# Designing a minibinder for an oyster C-type lectin protein

The target is a C-type lectin domain-containing protein from the oyster genus Crassostrea.

Target sequence: MTQLYFLLLVVLLAEQGRPQGTNNCRTGWKFFQESCYHFGSQKATWPEAEAYCWSMNSRLVEIETEAESNYLESQLRTIHQHASDSGVDQNEVSYWLGGNDIEIEGVFKWVKSDQPLTYADWSPGQPDDANGEDCMELRGAFQYHWNDLPCNIPHHFICEAAAFEANTIIGK

Starting binder, 78 residues: KKYKKSIYIFKTVTEKLINGDKEEKEIYYNFLSKAADYVKENMPEYSKEVDEFKKEMKKPEFYKEFYKALKELEKEYQ

This is the structural model for those sequences.
Amino acid sequence: MTQLYFLLLVVLLAEQGRPQGTNNCRTGWKFFQESCYHFGSQKATWPEAEAYCWSMNSRLVEIETEAESNYLESQLRTIHQHASDSGVDQNEVSYWLGGNDIEIEGVFKWVKSDQPLTYADWSPGQPDDANGEDCMELRGAFQYHWNDLPCNIPHHFICEAAAFEANTIIGK
Amino acid sequence: KKYKKSIYIFKTVTEKLINGDKEEKEIYYNFLSKAADYVKENMPEYSKEVDEFKKEMKKPEFYKEFYKALKELEKEYQ
Repeated sequence: MTQLYFLLLVVLLAEQGRPQGTNNCRTGWKFFQESCYHFGSQKATWPEAEAYCWSMNSRLVEIETEAESNYLESQLRTIHQHASDSGVDQNEVSYWLGGNDIEIEGVFKWVKSDQPLTYADWSPGQPDDANGEDCMELRGAFQYHWNDLPCNIPHHFICEAAAFEANTIIGK
Repeated sequence: KKYKKSIYIFKTVTEKLINGDKEEKEIYYNFLSKAADYVKENMPEYSKEVDEFKKEMKKPEFYKEFYKALKELEKEYQ
């Protein structure tokens, strides 16, 4: 049992990709380039959101390029352009990303790659939290640029999975 | 080293398997079941341990024991 518990801890570090339906993405997921994205309507703490994405054969989103960053911002603005009618201010919306500084305080890394950030879109003055374990998020008040927040706050989140190629043989 | 994130995730979801509502329990039961299946698929020499673990997952009292075990592993890495 103890060896198995250790192996379970390692599982979250492993690649989890598999084909995702016939339309490049499963129903309700948005296609962009080589990925499918799910914009969660519910809120969760960062560890809950990561487990949620993992259970859907995905990961919390990792933003590796400016093109990806611009796409996600565009989608979030569209989702929230009418949210003011429900009393939700776009400036108060946050979405968890797949990065944090849990392993080494002040050193942010993506969970899947475990590499230093090569592309970054931090808001001015961010990251700035020196205390505790912090997680990365997109914040509406910062034009969906990056911010760091305590990981135990419930927020929306974005899951990312590899897209399925249109000409993949079905039934393999 | 890398295990702090994983321990945090497993401790949090196990707390929900103990104290969460029905929907939360179903979601995180599925997560834990898939994680166990991943071990079985990629490390078939542990198939018997995985099968026993999935049998224990069906017992509500298991999750308090599992949480304690995660805390012991946490001491080894911090």

The site combines the target's hydrophobic N-terminal helix (Gln3 to Leu13), its helix spanning Trp46 to Ser55, and loops bearing target Ile102, Glu103 and Val111. All structures and outcomes here are computed, so statements about binding describe predicted interface quality, untested by experiment.

Below, residues belong to the binder unless identified as the target's.

## Trial 1

Here is the call for Ser6 to Tyr, Ala35 to Met and Val39 to Leu: predicted binding is down. Tyr6 touches target Val111 but gives up serine's hydrogen bond to the backbone of target Leu9. Leu39 loses valine's contacts with target Leu4 and Leu7, and the binder shifts. The starting design remains the current lead.

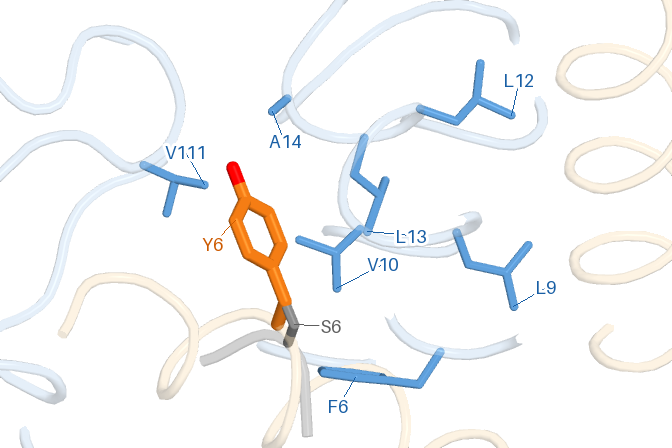
Ser6 to Tyr near target Leu9 and Val111, with the old side chain gray, the new one orange and target residues blue. Each close-up shows one of several predicted models, with close polar atoms joined by dashes; only those that persist from model to model count as bonds in the text.

## Trial 2

The variant with Tyr38 to Lys, Met43 to Phe and Glu56 to Lys looks, in prediction, like a better binder than the current lead. Lys38 keeps contact with target Val11, while position 56 still only grazes target Met1. Phe43 replaces methionine against target Leu7 and may offer a firmer hydrophobic surface, though its contribution is not isolated. All three mutations carry forward.

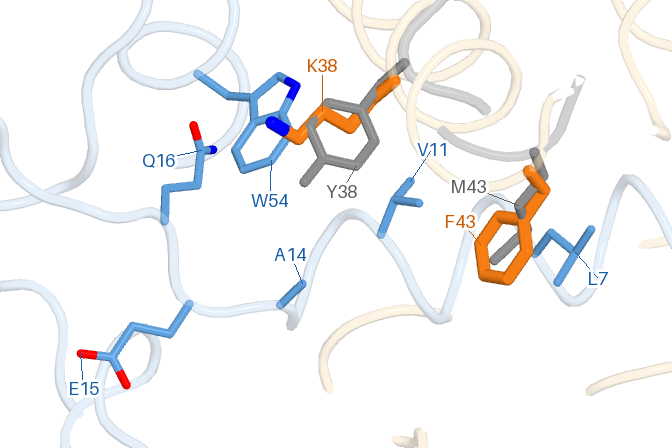
Tyr38 to Lys and Met43 to Phe near target Leu7, Val11 and Ala14.

## Trial 3

If Lys2 to His, Ile27 to His and Phe31 to Val go ahead, the current lead is expected to be the better binder by far. The variant cannot be placed reliably. In the current lead, Ile27 meets target Tyr52, and Phe31 bridges two helices through target Leu12, Ala51 and Trp54, a gap valine is probably too short to span.

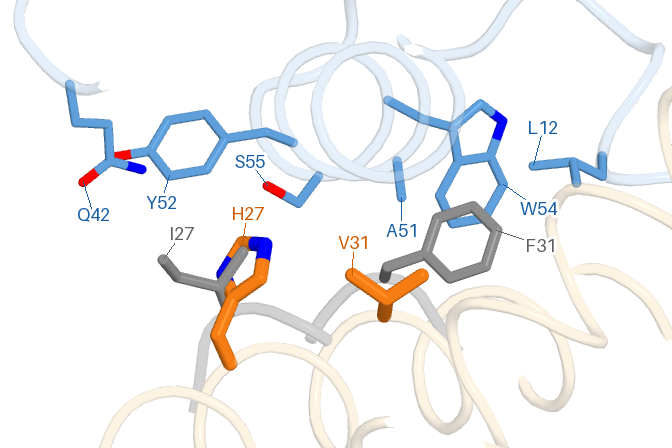
Phe31 to Val and Ile27 to His near target Leu12, Tyr52 and Trp54.

## Trial 4

Basically, combining Lys2 to Arg, Tyr3 to Glu and Lys38 to Arg pushes predicted binding sharply downward. No dependable bound arrangement emerges. Both arginines preserve charge, so suspicion falls on Glu3, which puts a carboxylate where tyrosine lies against the nonpolar target residues Phe6, Leu9, Val10 and Leu13.

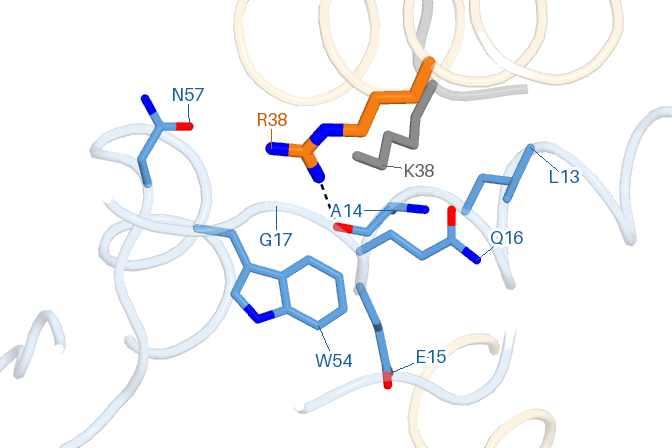
Lys38 to Arg near target Ala14, Glu15 and Trp54.

## Trial 5

Here is the call for Ile9 to Leu, Tyr28 to Asn and Val50 to Leu: predicted binding is far down. The variant's placement is uncertain, leaving only the old contacts to interpret. Ile9 nestles among target Leu12, Trp46, Pro47 and Glu50, while Tyr28 covers target Glu48 and Ala51. Either altered branching or the lost ring could spoil that fit.

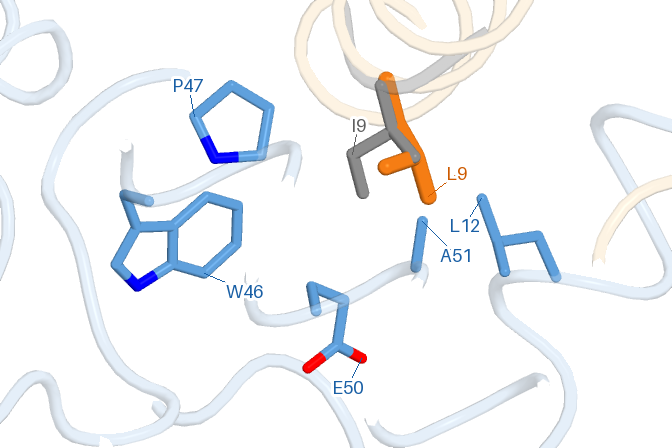
Ile9 to Leu, overlaid on the earlier design's pose, near target Leu12, Trp46 and Pro47.

## Trial 6

The variant with Phe31 to Val, Phe53 to Leu and Tyr77 to Leu is predicted to bind much worse than the current lead. Val31 no longer reaches target Leu12. Leu53 keeps target Leu4 but loses target Met1, Tyr5 and Leu8, whereas Leu77 still touches target Phe6. Shrinking the phenylalanines probably leaves the target's N-terminal helix poorly covered.

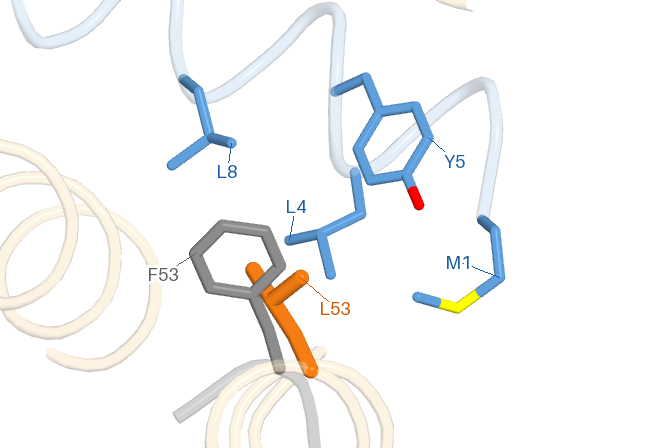
Phe53 to Leu near target Met1, Leu4, Tyr5 and Leu8.

## Trial 7

If Thr12 to Met, Phe31 to Val and Lys34 to His go ahead, the current lead is predicted to remain far stronger. The variant has no trustworthy position on the target. The mutations put at risk Thr12's contact with target Pro47 and Lys34's hydrogen bond to target Asn57. Val31 again accompanies a large drop, which is suggestive, although other mutations are present each time.

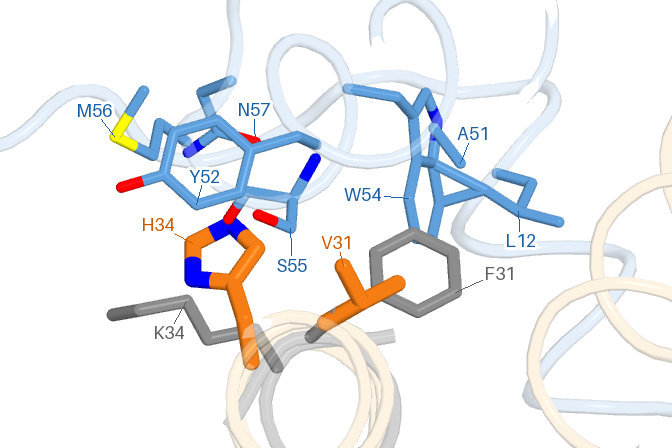
Phe31 to Val and Lys34 to His near target Trp54, Ser55 and Asn57.

## Trial 8

Basically, Lys5 to Val pushes predicted binding upward. Valine preserves the contacts with target Ile102 and Glu103, including a hydrogen bond from its own backbone to the latter, and trades target Leu13 for target Trp46. A compact hydrophobic side chain seems to suit this largely nonpolar niche better than a long, charged one. Val5 carries forward.

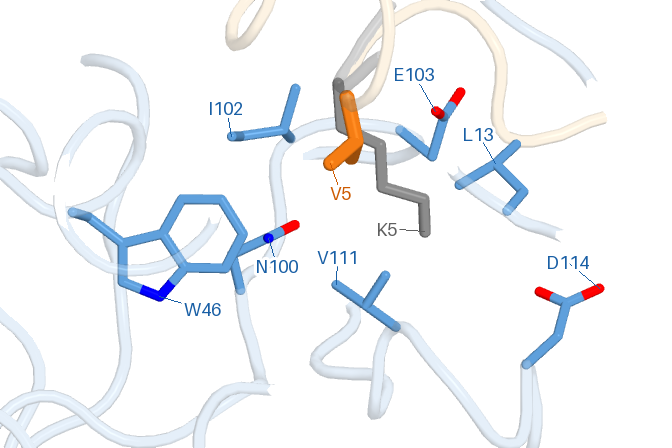
Lys5 to Val near target Trp46, Ile102 and Glu103.

## Trial 9

Here is the call for Ser33 to Asp: predicted binding is steeply down. Neither residue touches the target consistently. Elsewhere, Ala35 loses target Trp54 while Val5 and Asn30 gain contacts, so the interface does not readily explain the drop. Aspartate's charge or its poor helix propensity might contribute.

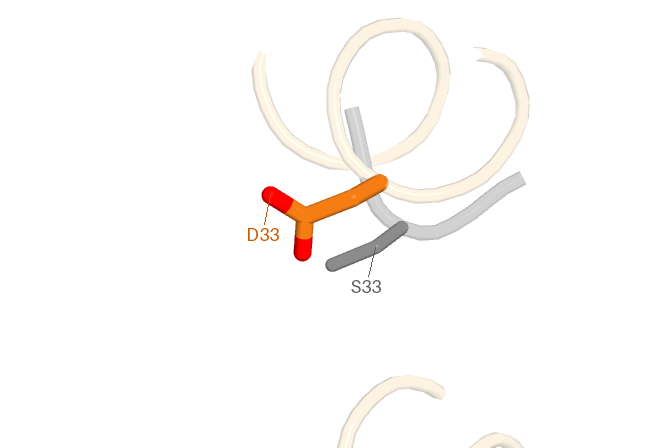
Ser33 to Asp, with no target residue close enough to draw.

## Trial 10

The variant with Thr12 to Ala, Thr14 to Ala and Ala35 to Val looks, as modelled, like a better binder than the current lead. Ala12 still meets target Pro47, and position 14 has no stable contact either way. Val35 keeps target Trp54 and adds target Leu8, plausibly filling space between their helices. Tyr28 also gains a hydrogen bond to the backbone of target Glu48. The credit cannot be divided, and all three mutations carry forward.

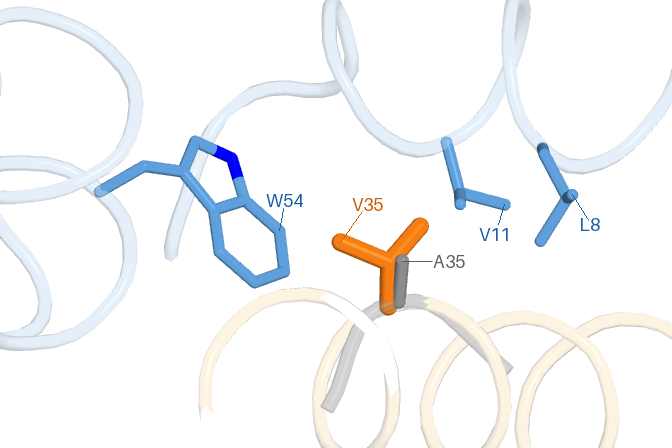
Ala35 to Val near target Leu8, Val11 and Trp54.

## Trial 11

If Lys2 to Val, Val35 to Tyr and Glu49 to Gly go ahead, the current lead is expected to stay the better binder. Tyr35 adds hydrogen bonds to the target backbone at Leu8, Val11 and Leu12. However, position 2 leaves target Leu13, Glu103 and Asp114 for target Phe6 and Leu9, and Tyr3 loses target Phe6 and Val10. That rearrangement, or glycine loosening the binder's third helix, may outweigh the new bonds.

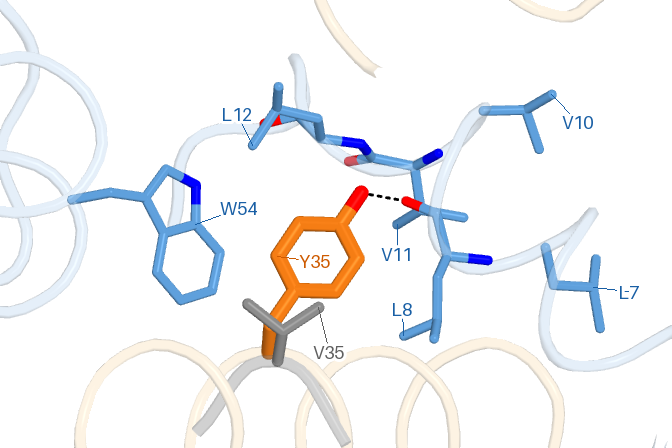
Val35 to Tyr near target Leu8, Val11, Leu12 and Trp54.

## Trial 12

Basically, Tyr28 to His pushes predicted binding far downward. Histidine touches target Glu48 and Tyr52, but loses target Ala51 and the hydrogen bond to target Glu48's backbone. Ile9 and Phe31 also lose some contact with that helix. This lone mutation suggests that tyrosine's reach and hydroxyl help seat the whole patch.

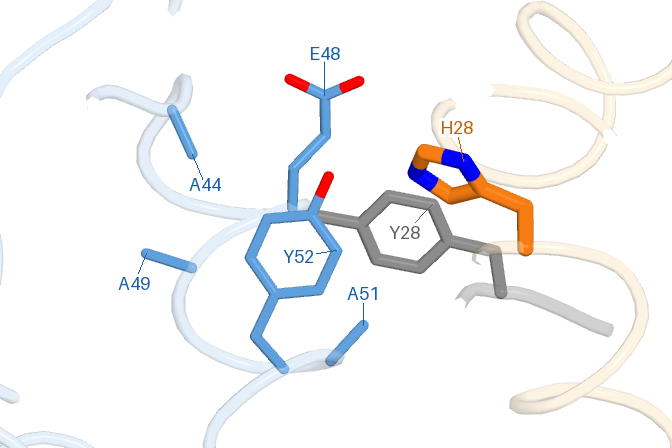
Tyr28 to His near target Glu48, Ala51 and Tyr52.

## Trial 13

Here is the call for Lys16 to Arg, Phe31 to Tyr and Phe62 to Tyr: computed binding is down by a wide margin. Arg16 forms a salt bridge with target Glu48, but Tyr31 loses target Leu12 and Ser55. The binder shifts, taking Tyr3 off target Phe6, Val10 and Leu13. A hydroxyl may be hard to accommodate in position 31's hydrophobic surroundings.

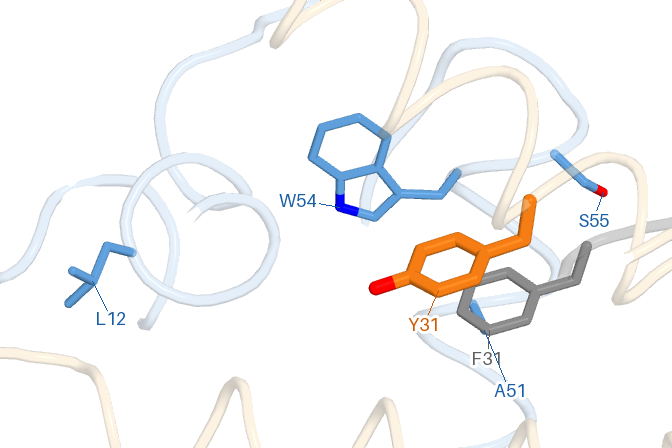
Phe31 to Tyr near target Leu12, Ala51, Trp54 and Ser55.

## Trial 14

The Tyr77 to Leu variant looks, in prediction, like neither a better nor a worse binder than the current lead. Leucine rests against target Phe6, which tyrosine only brushes, suggesting that this contact adds little. Tyr77 stays.

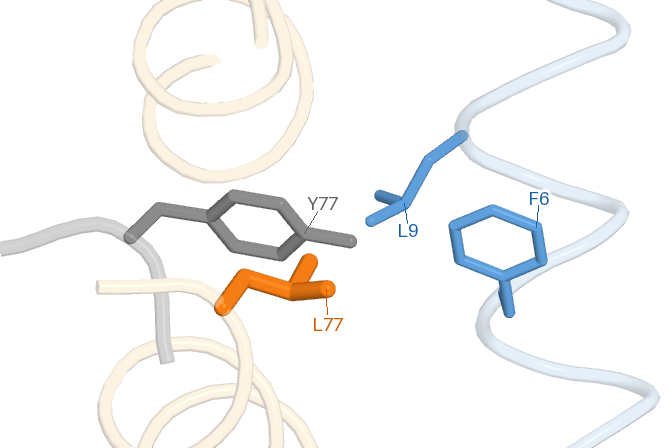
Tyr77 to Leu near target Phe6 and Leu9.

## Trial 15

If Phe10 to Tyr, Val35 to Arg and Ala69 to Pro go ahead, the current lead is predicted to be much the better binder. Tyr10 and Arg35 form hydrogen bonds to the target backbone at Leu8 and Val11, respectively, but position 35 loses target Leu8. Burying polar groups here may cost more than those bonds return. Pro69 still meets target Tyr5, yet could distort the binder's fourth helix.

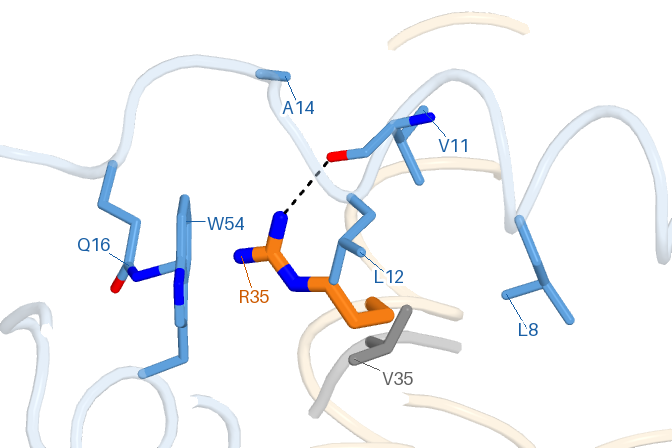
Val35 to Arg near target Leu8, Val11 and Trp54.

## Trial 16

Basically, combining Lys2 to Asn, Ile7 to Ser and Phe66 to Asp pushes modelled binding strongly downward. Asn2 retains only target Glu103, to which the backbones of Lys4 and Val5 lose their hydrogen bonds. Ser7 scarcely reaches target Leu9, and Asp66 gains a hydrogen bond to target Tyr5 but loses target Leu8. Both a looser loop contact and reduced hydrophobic cover could contribute.

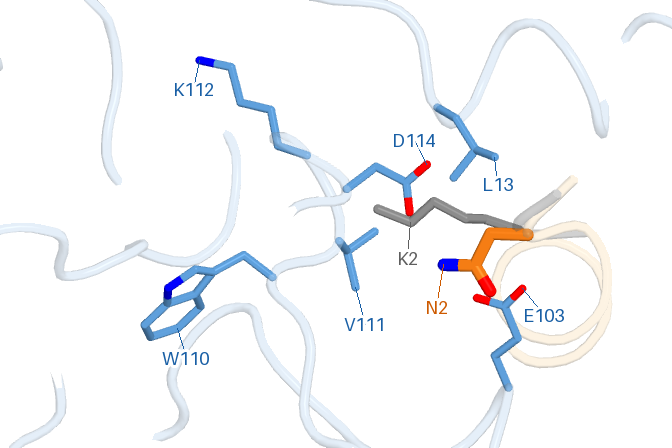
Lys2 to Asn near target Leu13, Glu103 and Asp114.

## Trial 17

Here is the call for Lys1 to Met, Val5 to Lys and Val39 to Leu: predicted binding is down. Position 1 remains marginal, and Leu39 adds target Leu4. Lys5 forms a salt bridge with target Glu103 but loses target Trp46 and Val111. This fits the preference for valine in trial 8, although Leu39 also appears in trial 1 and may share the blame.

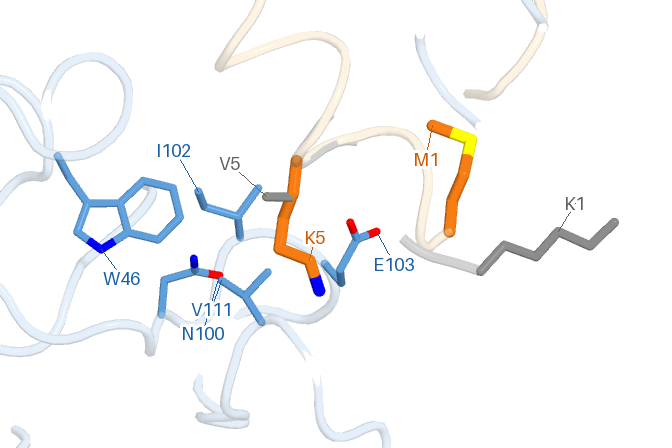
Val5 to Lys and Lys1 to Met near target Trp46, Glu103 and Val111.

## What the predictions favor

The best design comes from trial 10 and is predicted to bind far better than the start, with a confidently modelled interface. It carries Lys5 to Val, Thr12 to Ala, Thr14 to Ala, Ala35 to Val, Tyr38 to Lys, Met43 to Phe and Glu56 to Lys.

Final sequence: KKYKVSIYIFKAVAEKLINGDKEEKEIYYNFLSKVADKVKENFPEYSKEVDEFKKKMKKPEFYKEFYKALKELEKEYQ

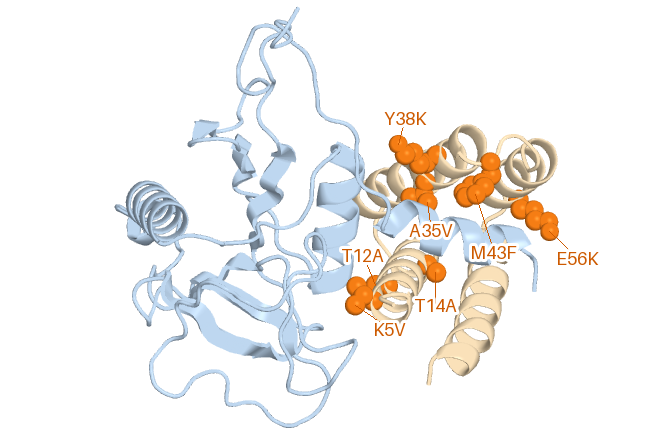
The final complex, with the target pale blue, the binder pale orange and side chains that differ from the start as orange spheres.

The predictions favor broad hydrophobic cover of the target's N-terminal helix, supplied by Tyr3, Ile7, Phe10, Val39, Phe43, Phe53 and Phe66. Ile9, Phe31 and Val35 link that helix to the one bearing target Trp54, and appear to need closely fitting nonpolar side chains. Most of this is inferred from combined mutations. Single mutations give firmer support to compact valine over lysine at position 5, beside the backbone hydrogen bonds to target Glu103, and to tyrosine over histidine at position 28. Position 77 accepts either tyrosine or leucine.

The predictions argue against aspartate at position 33 and, less directly, against shrinking Phe31 or Phe53, adding a hydroxyl at 31, or placing charges at 3, 35 or 66. An extra hydrogen bond or salt bridge is unlikely to help when it comes at the expense of hydrophobic fit.